# Tuning a nanobody against a cysteine-rich CPCC domain-containing protein

The target is a cysteine-rich CPCC domain-containing protein from Bacillota: MKEKFFYLPEAENNLPGEIQPDPQPPKPEGKYPCPCCSCITFPVPREEAVAFICPVCFWENDLFLSREDEPSDENHGLTLAQARENYKTLGVCRRELLPYVRAPRPGELPR

The binder starts as this nanobody: DVQLVESGGGLVQPGGSLRLSCAASGRTFSIRIMGWFRQAPGKEREFIGAIKVSNGKTYYALSEKGRFTISRDNSKNTLYLQMNSLRPEDTAVYYCAAKGPRDSDNLDGFDYWGQGTLVTVSS

The two are predicted to dock like this:
Amino acid sequence: MKEKFFYLPEAENNLPGEIQPDPQPPKPEGKYPCPCCSCITFPVPREEAVAFICPVCFWENDLFLSREDEPSDENHGLTLAQARENYKTLGVCRRELLPYVRAPRPGELPR
Amino acid sequence: DVQLVESGGGLVQPGGSLRLSCAASGRTFSIRIMGWFRQAPGKEREFIGAIKVSNGKTYYALSEKGRFTISRDNSKNTLYLQMNSLRPEDTAVYYCAAKGPRDSDNLDGFDYWGQGTLVTVSS
């Protein structure tokens, strides 16, 4: 089997009512912090993680933003500043995504 | 669902220029971001840059230093990579990629990939 991209692990099943995988699959470890939740979920630096979605908070990395208070159309108009606040209070970047997030794994906790 | 086909690769001399194309077909109305990657023999795949479909804004990886330009023809759903001042180290297979609407099964960036087109820069 050929590895195409190191930072593109297989998608997880995020449907409501589906089993969120308890930490079974051997996925590439995150090595870099998510800009929203700070969990170590990004496989490459933020500046290279084009379109990556953090599995803990569901923020989609948006390389086209210049400021944290700029609306992100990749995140339905949510700003990074708003997403950070939402994570602190709700555990997710945007409330409607709450059924899809998971807790950070031990290796993903902020450093 | 979405098909991406790169073209325009070939042999070019150092200092030359080449324009790559990536034609998108299928459910293209849902494409939000398109981008270019490359992979040289024995190296990891390298991000070149991307363009946001809705407004044409571009983002470039640091390594390009202004020699490459990404553009898109919305009417043809075609992404372009203009490469100038080519060097032997630019020899690689170049891949087009696209990000579509949220699929709950794919968190990992780009959803669709082309087959690649080979660019060889040699005397």

The target site combines hydrophobic residues, including Val50, Ile53, Phe58, Leu63 and Phe64, with the acidic Asp73 and Glu74. Numbering is sequential along each chain and follows no antibody scheme. All structures and binding effects here are computed rather than measured. Each step is compared with the baseline, the best design so far.

## 1. Positions 102 and 109

Q: In the binder's CDR3 loop, Arg102 rests on target Ile53, and Gly109 grazes target Val50, Ala51 and Phe52. Is binding worse or better on changing arginine 102 to histidine and glycine 109 to aspartate?

A: Far worse, by prediction. No reliable pose emerges to explain the loss, and the starting design remains the baseline.

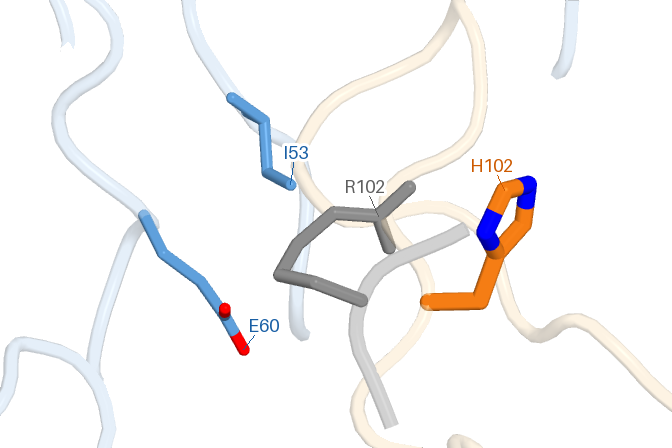
Arginine 102 to histidine, overlaid on the earlier pose, with the old side chain gray, the new orange, and target Ile53 and Glu60 blue. Dashes in these pictures mark polar contacts in a single prediction; some don't hold up in repeat predictions, and the text doesn't count them.

## 2. Positions 50 and 52

Q: In CDR2, Ala50 brushes target Val50 and Phe64, while Lys52 lies against target Phe64 and forms a salt bridge with Asp73. Is binding increased, decreased or unchanged by alanine 50 to tryptophan with lysine 52 to glycine?

A: Predicted binding is greatly decreased. The pose is uncertain, but crowding by tryptophan or loss of the salt bridge could be responsible.

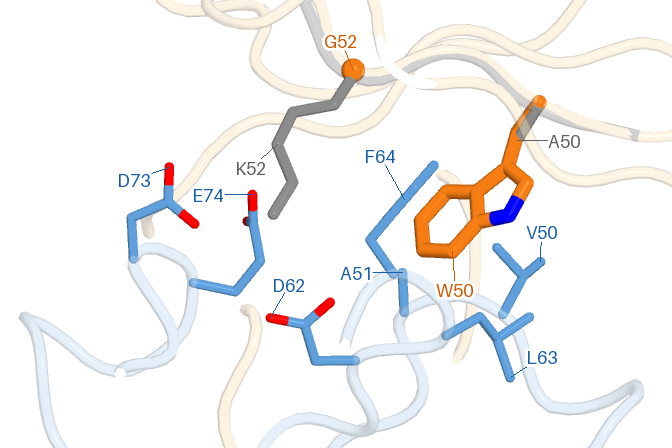
Alanine 50 to tryptophan and lysine 52 to glycine, overlaid near target Val50, Phe64 and Asp73.

## 3. Positions 59 and 108

Q: Binder Tyr59 hydrogen-bonds to the target's Glu47 backbone and leans on its Leu63 and Phe64; binder Asp108 skims target Phe52. If we change tyrosine 59 to phenylalanine and aspartate 108 to lysine, which way does binding move?

A: Downward, the model predicts, without settling on a pose. Either the missing hydroxyl or the reversed charge may be costly.

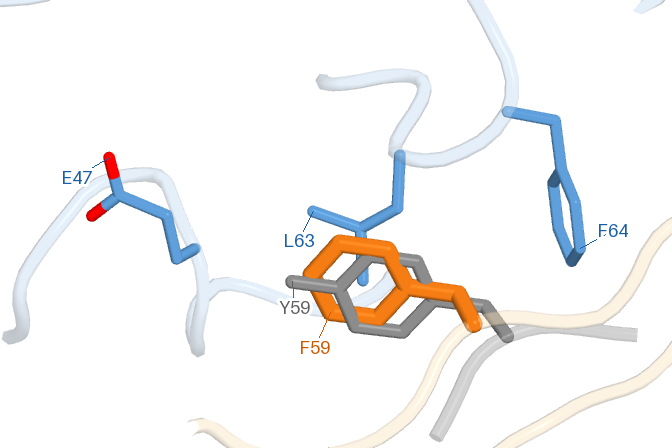
Tyrosine 59 to phenylalanine beside target Glu47, Leu63 and Phe64.

## 4. Position 59

Q: Binder Tyr59 offers that hydrogen bond and ring packing together. Will changing tyrosine 59 to aspartate make binding worse?

A: Yes, it is predicted to be worse. There is no dependable pose, but a short, charged side chain probably suits target Leu63 and Phe64 poorly.

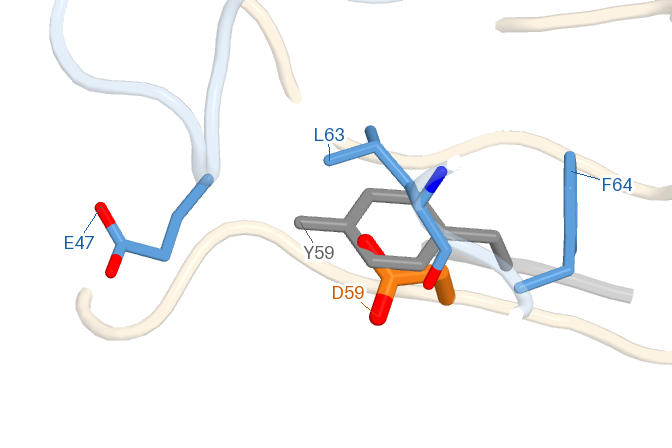
Tyrosine 59 to aspartate beside target Glu47, Leu63 and Phe64.

## 5. Position 32

Q: Arg32 in CDR1 forms a salt bridge with target Glu74. Could you tell whether arginine 32 to histidine improves affinity?

A: No, predicted affinity is about steady, and the baseline stays. Histidine hardly reaches Glu74, but binder Lys99 now pairs with that acid, perhaps compensating.

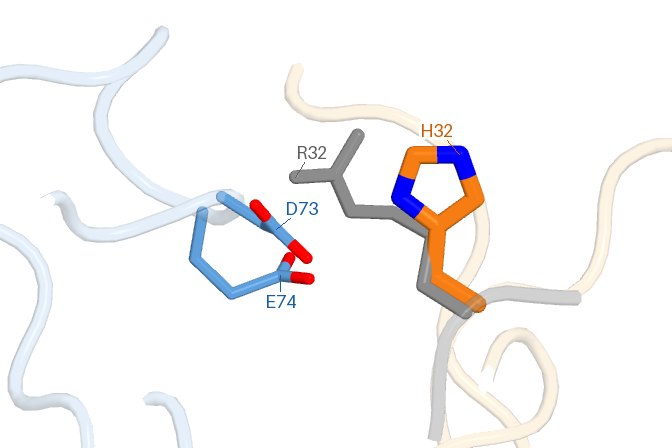
Arginine 32 to histidine near target Asp73 and Glu74.

## 6. Positions 52 and 54

Q: Binder Lys52 engages target Phe64 and Asp73, and binder Ser54 just reaches Asp73. Gain, loss or no change from lysine 52 to tyrosine and serine 54 to tyrosine?

A: A large predicted loss, with no trustworthy pose. Two bulky rings may fit badly here, and neither replaces the positive charge.

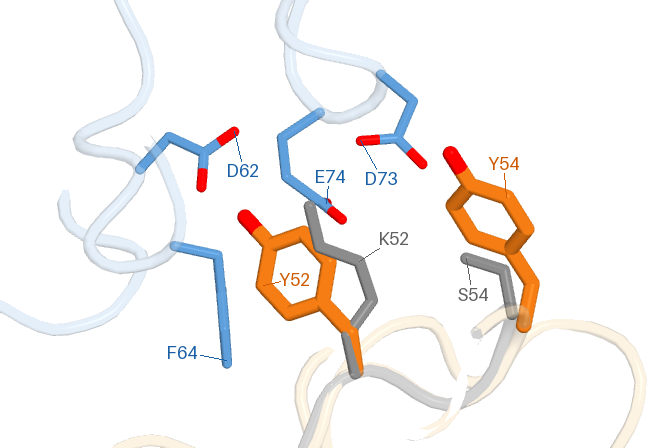
Lysine 52 to tyrosine and serine 54 to tyrosine, overlaid near target Phe64 and Asp73.

## 7. Positions 32 and 110

Q: Binder Arg32 pairs with target Glu74, and Phe110 in CDR3 sits against target Val50. Is binding worse or better with arginine 32 to phenylalanine and phenylalanine 110 to tyrosine?

A: Worse, as modelled, and the pose is unresolved. Histidine is tolerated at 32, so charge loss may not be the whole story; a hydroxyl near Val50 could also hurt.

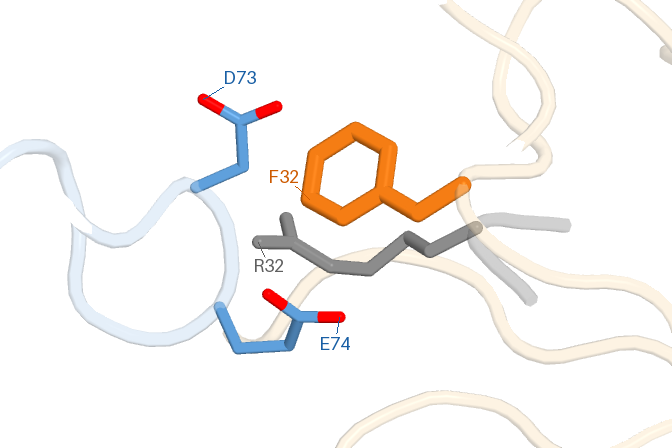
Arginine 32 to phenylalanine near target Asp73 and Glu74.

## 8. Positions 104 and 105

Q: Ser104 and Asp105 in CDR3 make no lasting target contact. How would you classify binding after serine 104 to leucine and aspartate 105 to histidine: increased, decreased or unchanged?

A: Increased in the prediction, so both changes enter the baseline. Leu104 nestles against target Phe58, Leu97 and Tyr100, while His105 finds no steady partner. Covering this hydrophobic patch plausibly helps, though removing the negative charge might too.

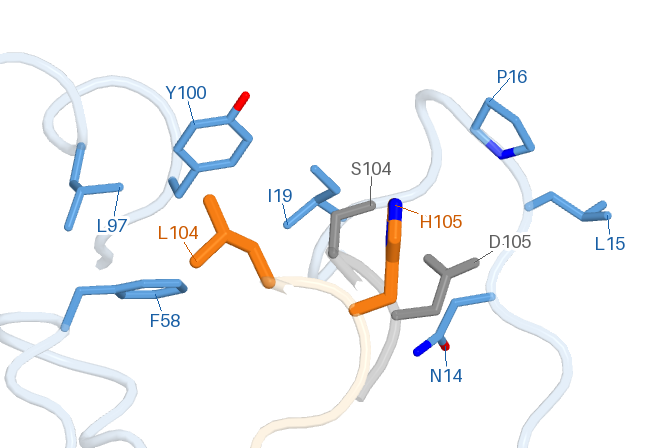
Serine 104 to leucine and aspartate 105 to histidine, with target Phe58, Leu97 and Tyr100.

## 9. Position 104

Q: Binder Leu104 now covers that patch. If the baseline acquires leucine 104 to valine, where does binding move?

A: Probably nowhere; the prediction stays flat, and leucine is kept. Valine retains target Phe58 and Tyr100 and trades Leu97 for Leu8 and Pro9, while some binder framework contacts lapse. These differences may cancel.

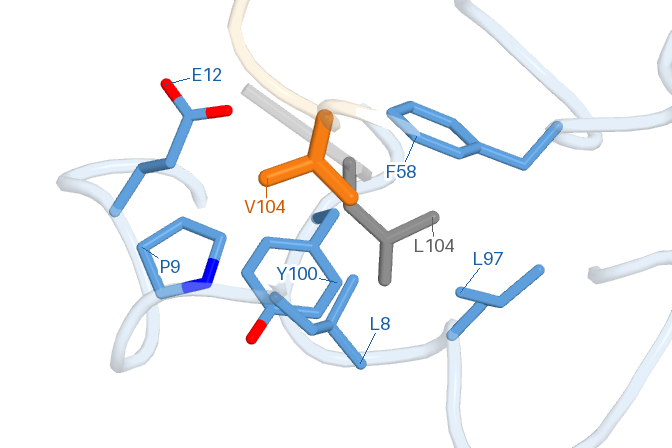
Leucine 104 to valine among target Leu8, Pro9, Phe58 and Tyr100.

## 10. Position 102

Q: In this baseline, binder Arg102 only grazes target Glu74, Asn75 and His76. Is the arginine 102 to tyrosine variant going to bind worse?

A: No, about equally by prediction, so arginine stays. Tyrosine meets target Ile53 and Leu97 in a shifted pose, but binder Phe37, Arg45 and Leu104 each lose packing, possibly offsetting the gain.

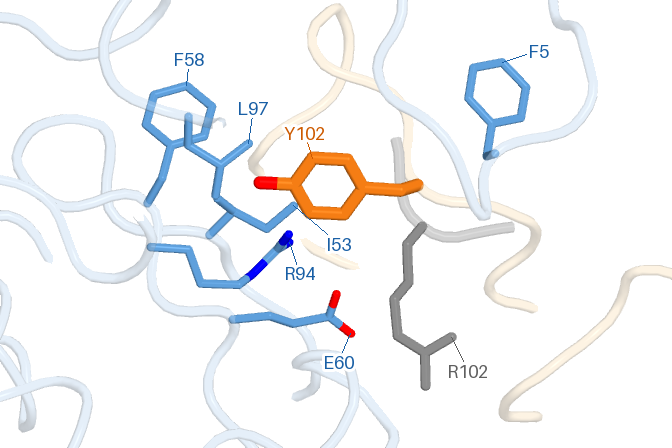
Arginine 102 to tyrosine, overlaid in the new pose near target Ile53 and Leu97.

## 11. Positions 59 and 102

Q: Binder Tyr59 hydrogen-bonds to target Glu47 and contacts Leu63 and Phe64, while binder Arg102 touches the target lightly. Can you say whether tyrosine 59 to phenylalanine with arginine 102 to glycine improves affinity?

A: No, predicted affinity drops sharply. The pose moves, Phe59 keeps the packing without the hydrogen bond, and Gly102 has no stable contact. Both the lost bond and a floppier CDR3 could contribute.

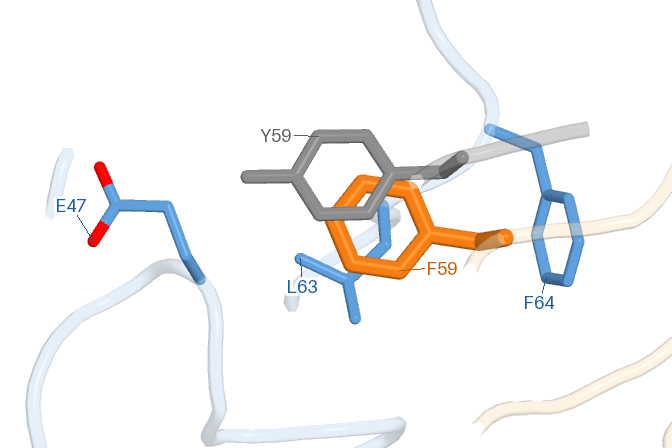
Tyrosine 59 to phenylalanine with target Glu47, Leu63 and Phe64.

## 12. Position 102

Q: Binder Arg102 still skims target Glu74, Asn75 and His76. Gain, loss or no change from arginine 102 to phenylalanine?

A: A predicted gain, giving a new baseline. The pose shifts, Phe102 settles against target Leu8, Ile53, Phe58 and Leu97, and binder Asp108 gains a salt bridge to target Lys27. The same packing is lost elsewhere as with tyrosine, but a ring without a hydroxyl may suit this greasy surface better.

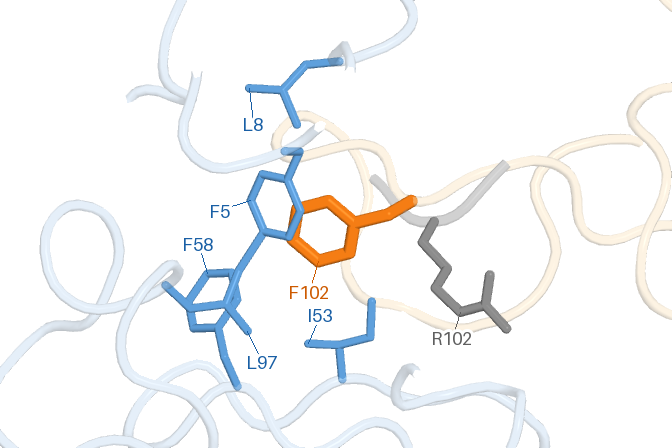
Arginine 102 to phenylalanine, overlaid in the new pose near target Leu8, Ile53, Phe58 and Leu97.

## 13. Positions 52 and 59

Q: Binder Lys52 now pairs with target Asp62 and Asp73, while binder Tyr59 holds target Glu47, Leu63 and Phe64. Is binding worse or better with lysine 52 to isoleucine and tyrosine 59 to tryptophan?

A: Computed binding is far worse. No convincing pose results, though losing the charge and the hydroxyl together is a plausible cause.

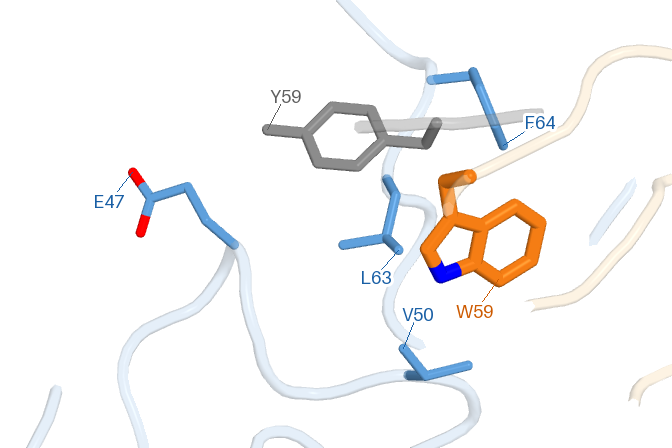
Tyrosine 59 to tryptophan near target Glu47, Val50, Leu63 and Phe64.

## 14. Positions 57 and 101

Q: Lys57 in CDR2 lies along target Phe64, hydrogen-bonds to its backbone and pairs with target Glu70; Pro101 in CDR3 has no steady contact. Is binding increased, decreased or unchanged by lysine 57 to tryptophan and proline 101 to valine?

A: Greatly decreased, as modelled. In a shifted pose, Trp57 keeps only the Phe64 packing, Val101 stays unengaged, and binder Lys52 loses target Asp62. Lost polar bonds or an altered loop shape may explain it.

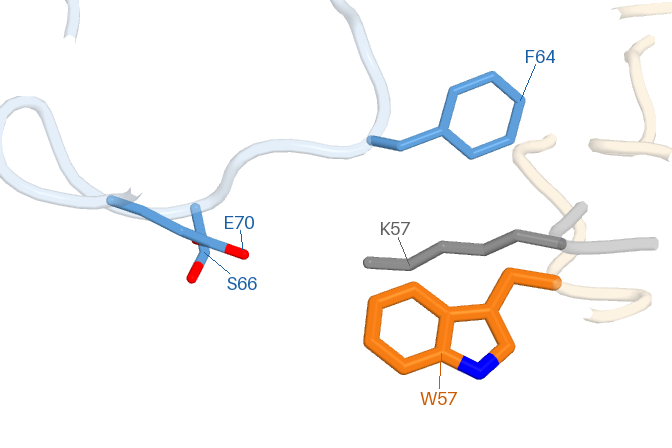
Lysine 57 to tryptophan near target Phe64, Ser66 and Glu70.

## 15. Positions 32 and 112

Q: Binder Arg32 pairs with target Glu74, while Tyr112 in CDR3 lacks a regular partner. Given arginine 32 to leucine and tyrosine 112 to tryptophan, which way would binding move?

A: Downward is the prediction. The pose shifts and Leu32 scarcely meets Glu74. Binder Lys99 gains a salt bridge to target Glu60, but binder Lys52 loses target Asp62. These mixed contacts single out neither change.

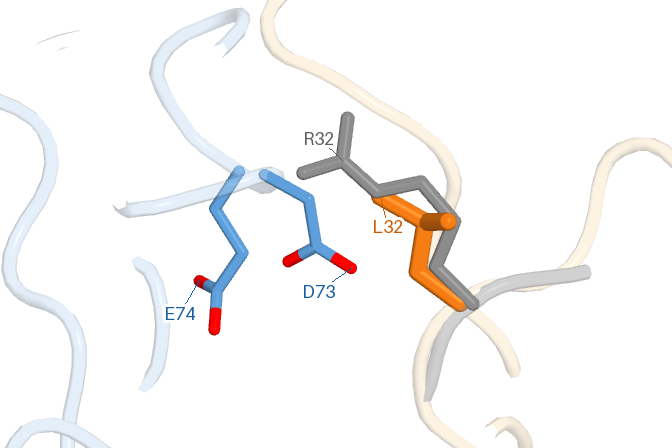
Arginine 32 to leucine, overlaid in the new pose near target Asp73 and Glu74.

## 16. Positions 99 and 104

Q: In CDR3, Lys99 rests on target Ala51, and Leu104 on target Leu8, Phe58 and Tyr100. Will lysine 99 to arginine with leucine 104 to proline make binding worse?

A: No, it is predicted to be better, and both changes are kept. Arg99 adds a hydrogen bond to the Ala51 backbone and a salt bridge to target Glu60, while Pro104 retains Phe58 and Tyr100. The pose shifts, bringing binder Phe37, Arg45 and Trp113 onto target Leu8, though binder Lys52 loses target Asp62. Arginine's reach, proline's rigidity or both may help.

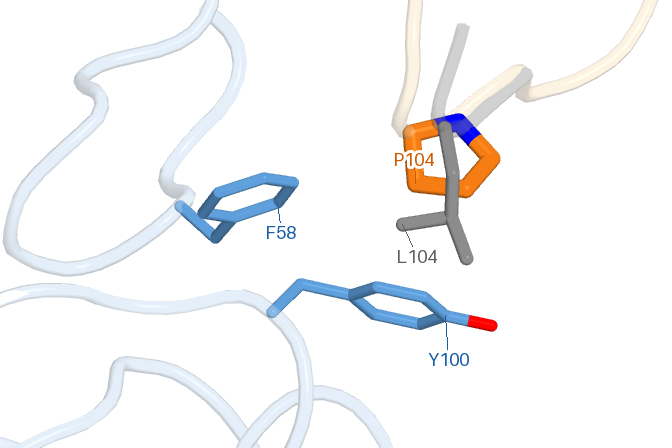
Leucine 104 to proline, overlaid in the new pose beside target Phe58 and Tyr100.

## What this target wants

The best design carries Arg99, Phe102, Pro104 and His105, and is predicted to bind far better than the start: DVQLVESGGGLVQPGGSLRLSCAASGRTFSIRIMGWFRQAPGKEREFIGAIKVSNGKTYYALSEKGRFTISRDNSKNTLYLQMNSLRPEDTAVYYCAARGPFDPHNLDGFDYWGQGTLVTVSS

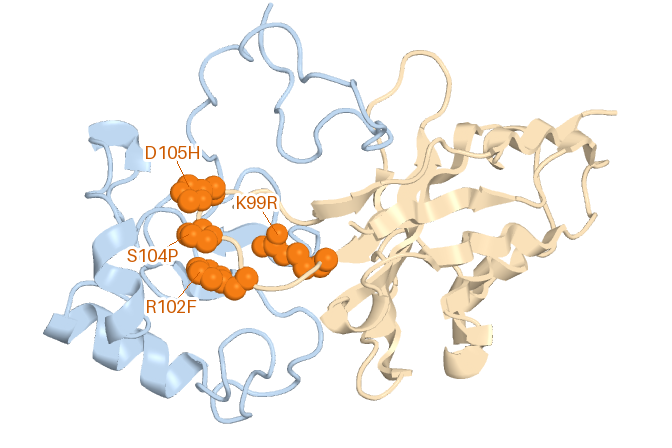
The final complex, with the target pale blue, the binder pale orange, and side chains that differ from the start as orange spheres.

The predictions favor a hydrophobic CDR3 face over target Ile53, Phe58, Leu97 and Tyr100. On the binder, that means phenylalanine rather than tyrosine at 102, a nonpolar residue at 104, and Leu107, which also pairs backbones with target Ile53. Arg99, tested only alongside Pro104, adds polar bonds. Binder Phe47 and Phe110 cover target Val50, while framework residues meet target Leu8.

In CDR2, the predictions favor keeping Lys52 for target Asp73, and Lys57 and Tyr59 for combined packing and backbone hydrogen bonds. Every variant altering these fares worse, although only Tyr59 is changed alone. Binder position 32 accepts arginine or histidine, whereas paired changes making it hydrophobic lose ground. The pattern to avoid is trading well-placed polar bonds for bulk; nonpolar side chains do best where they can reach the target's hydrophobic surface.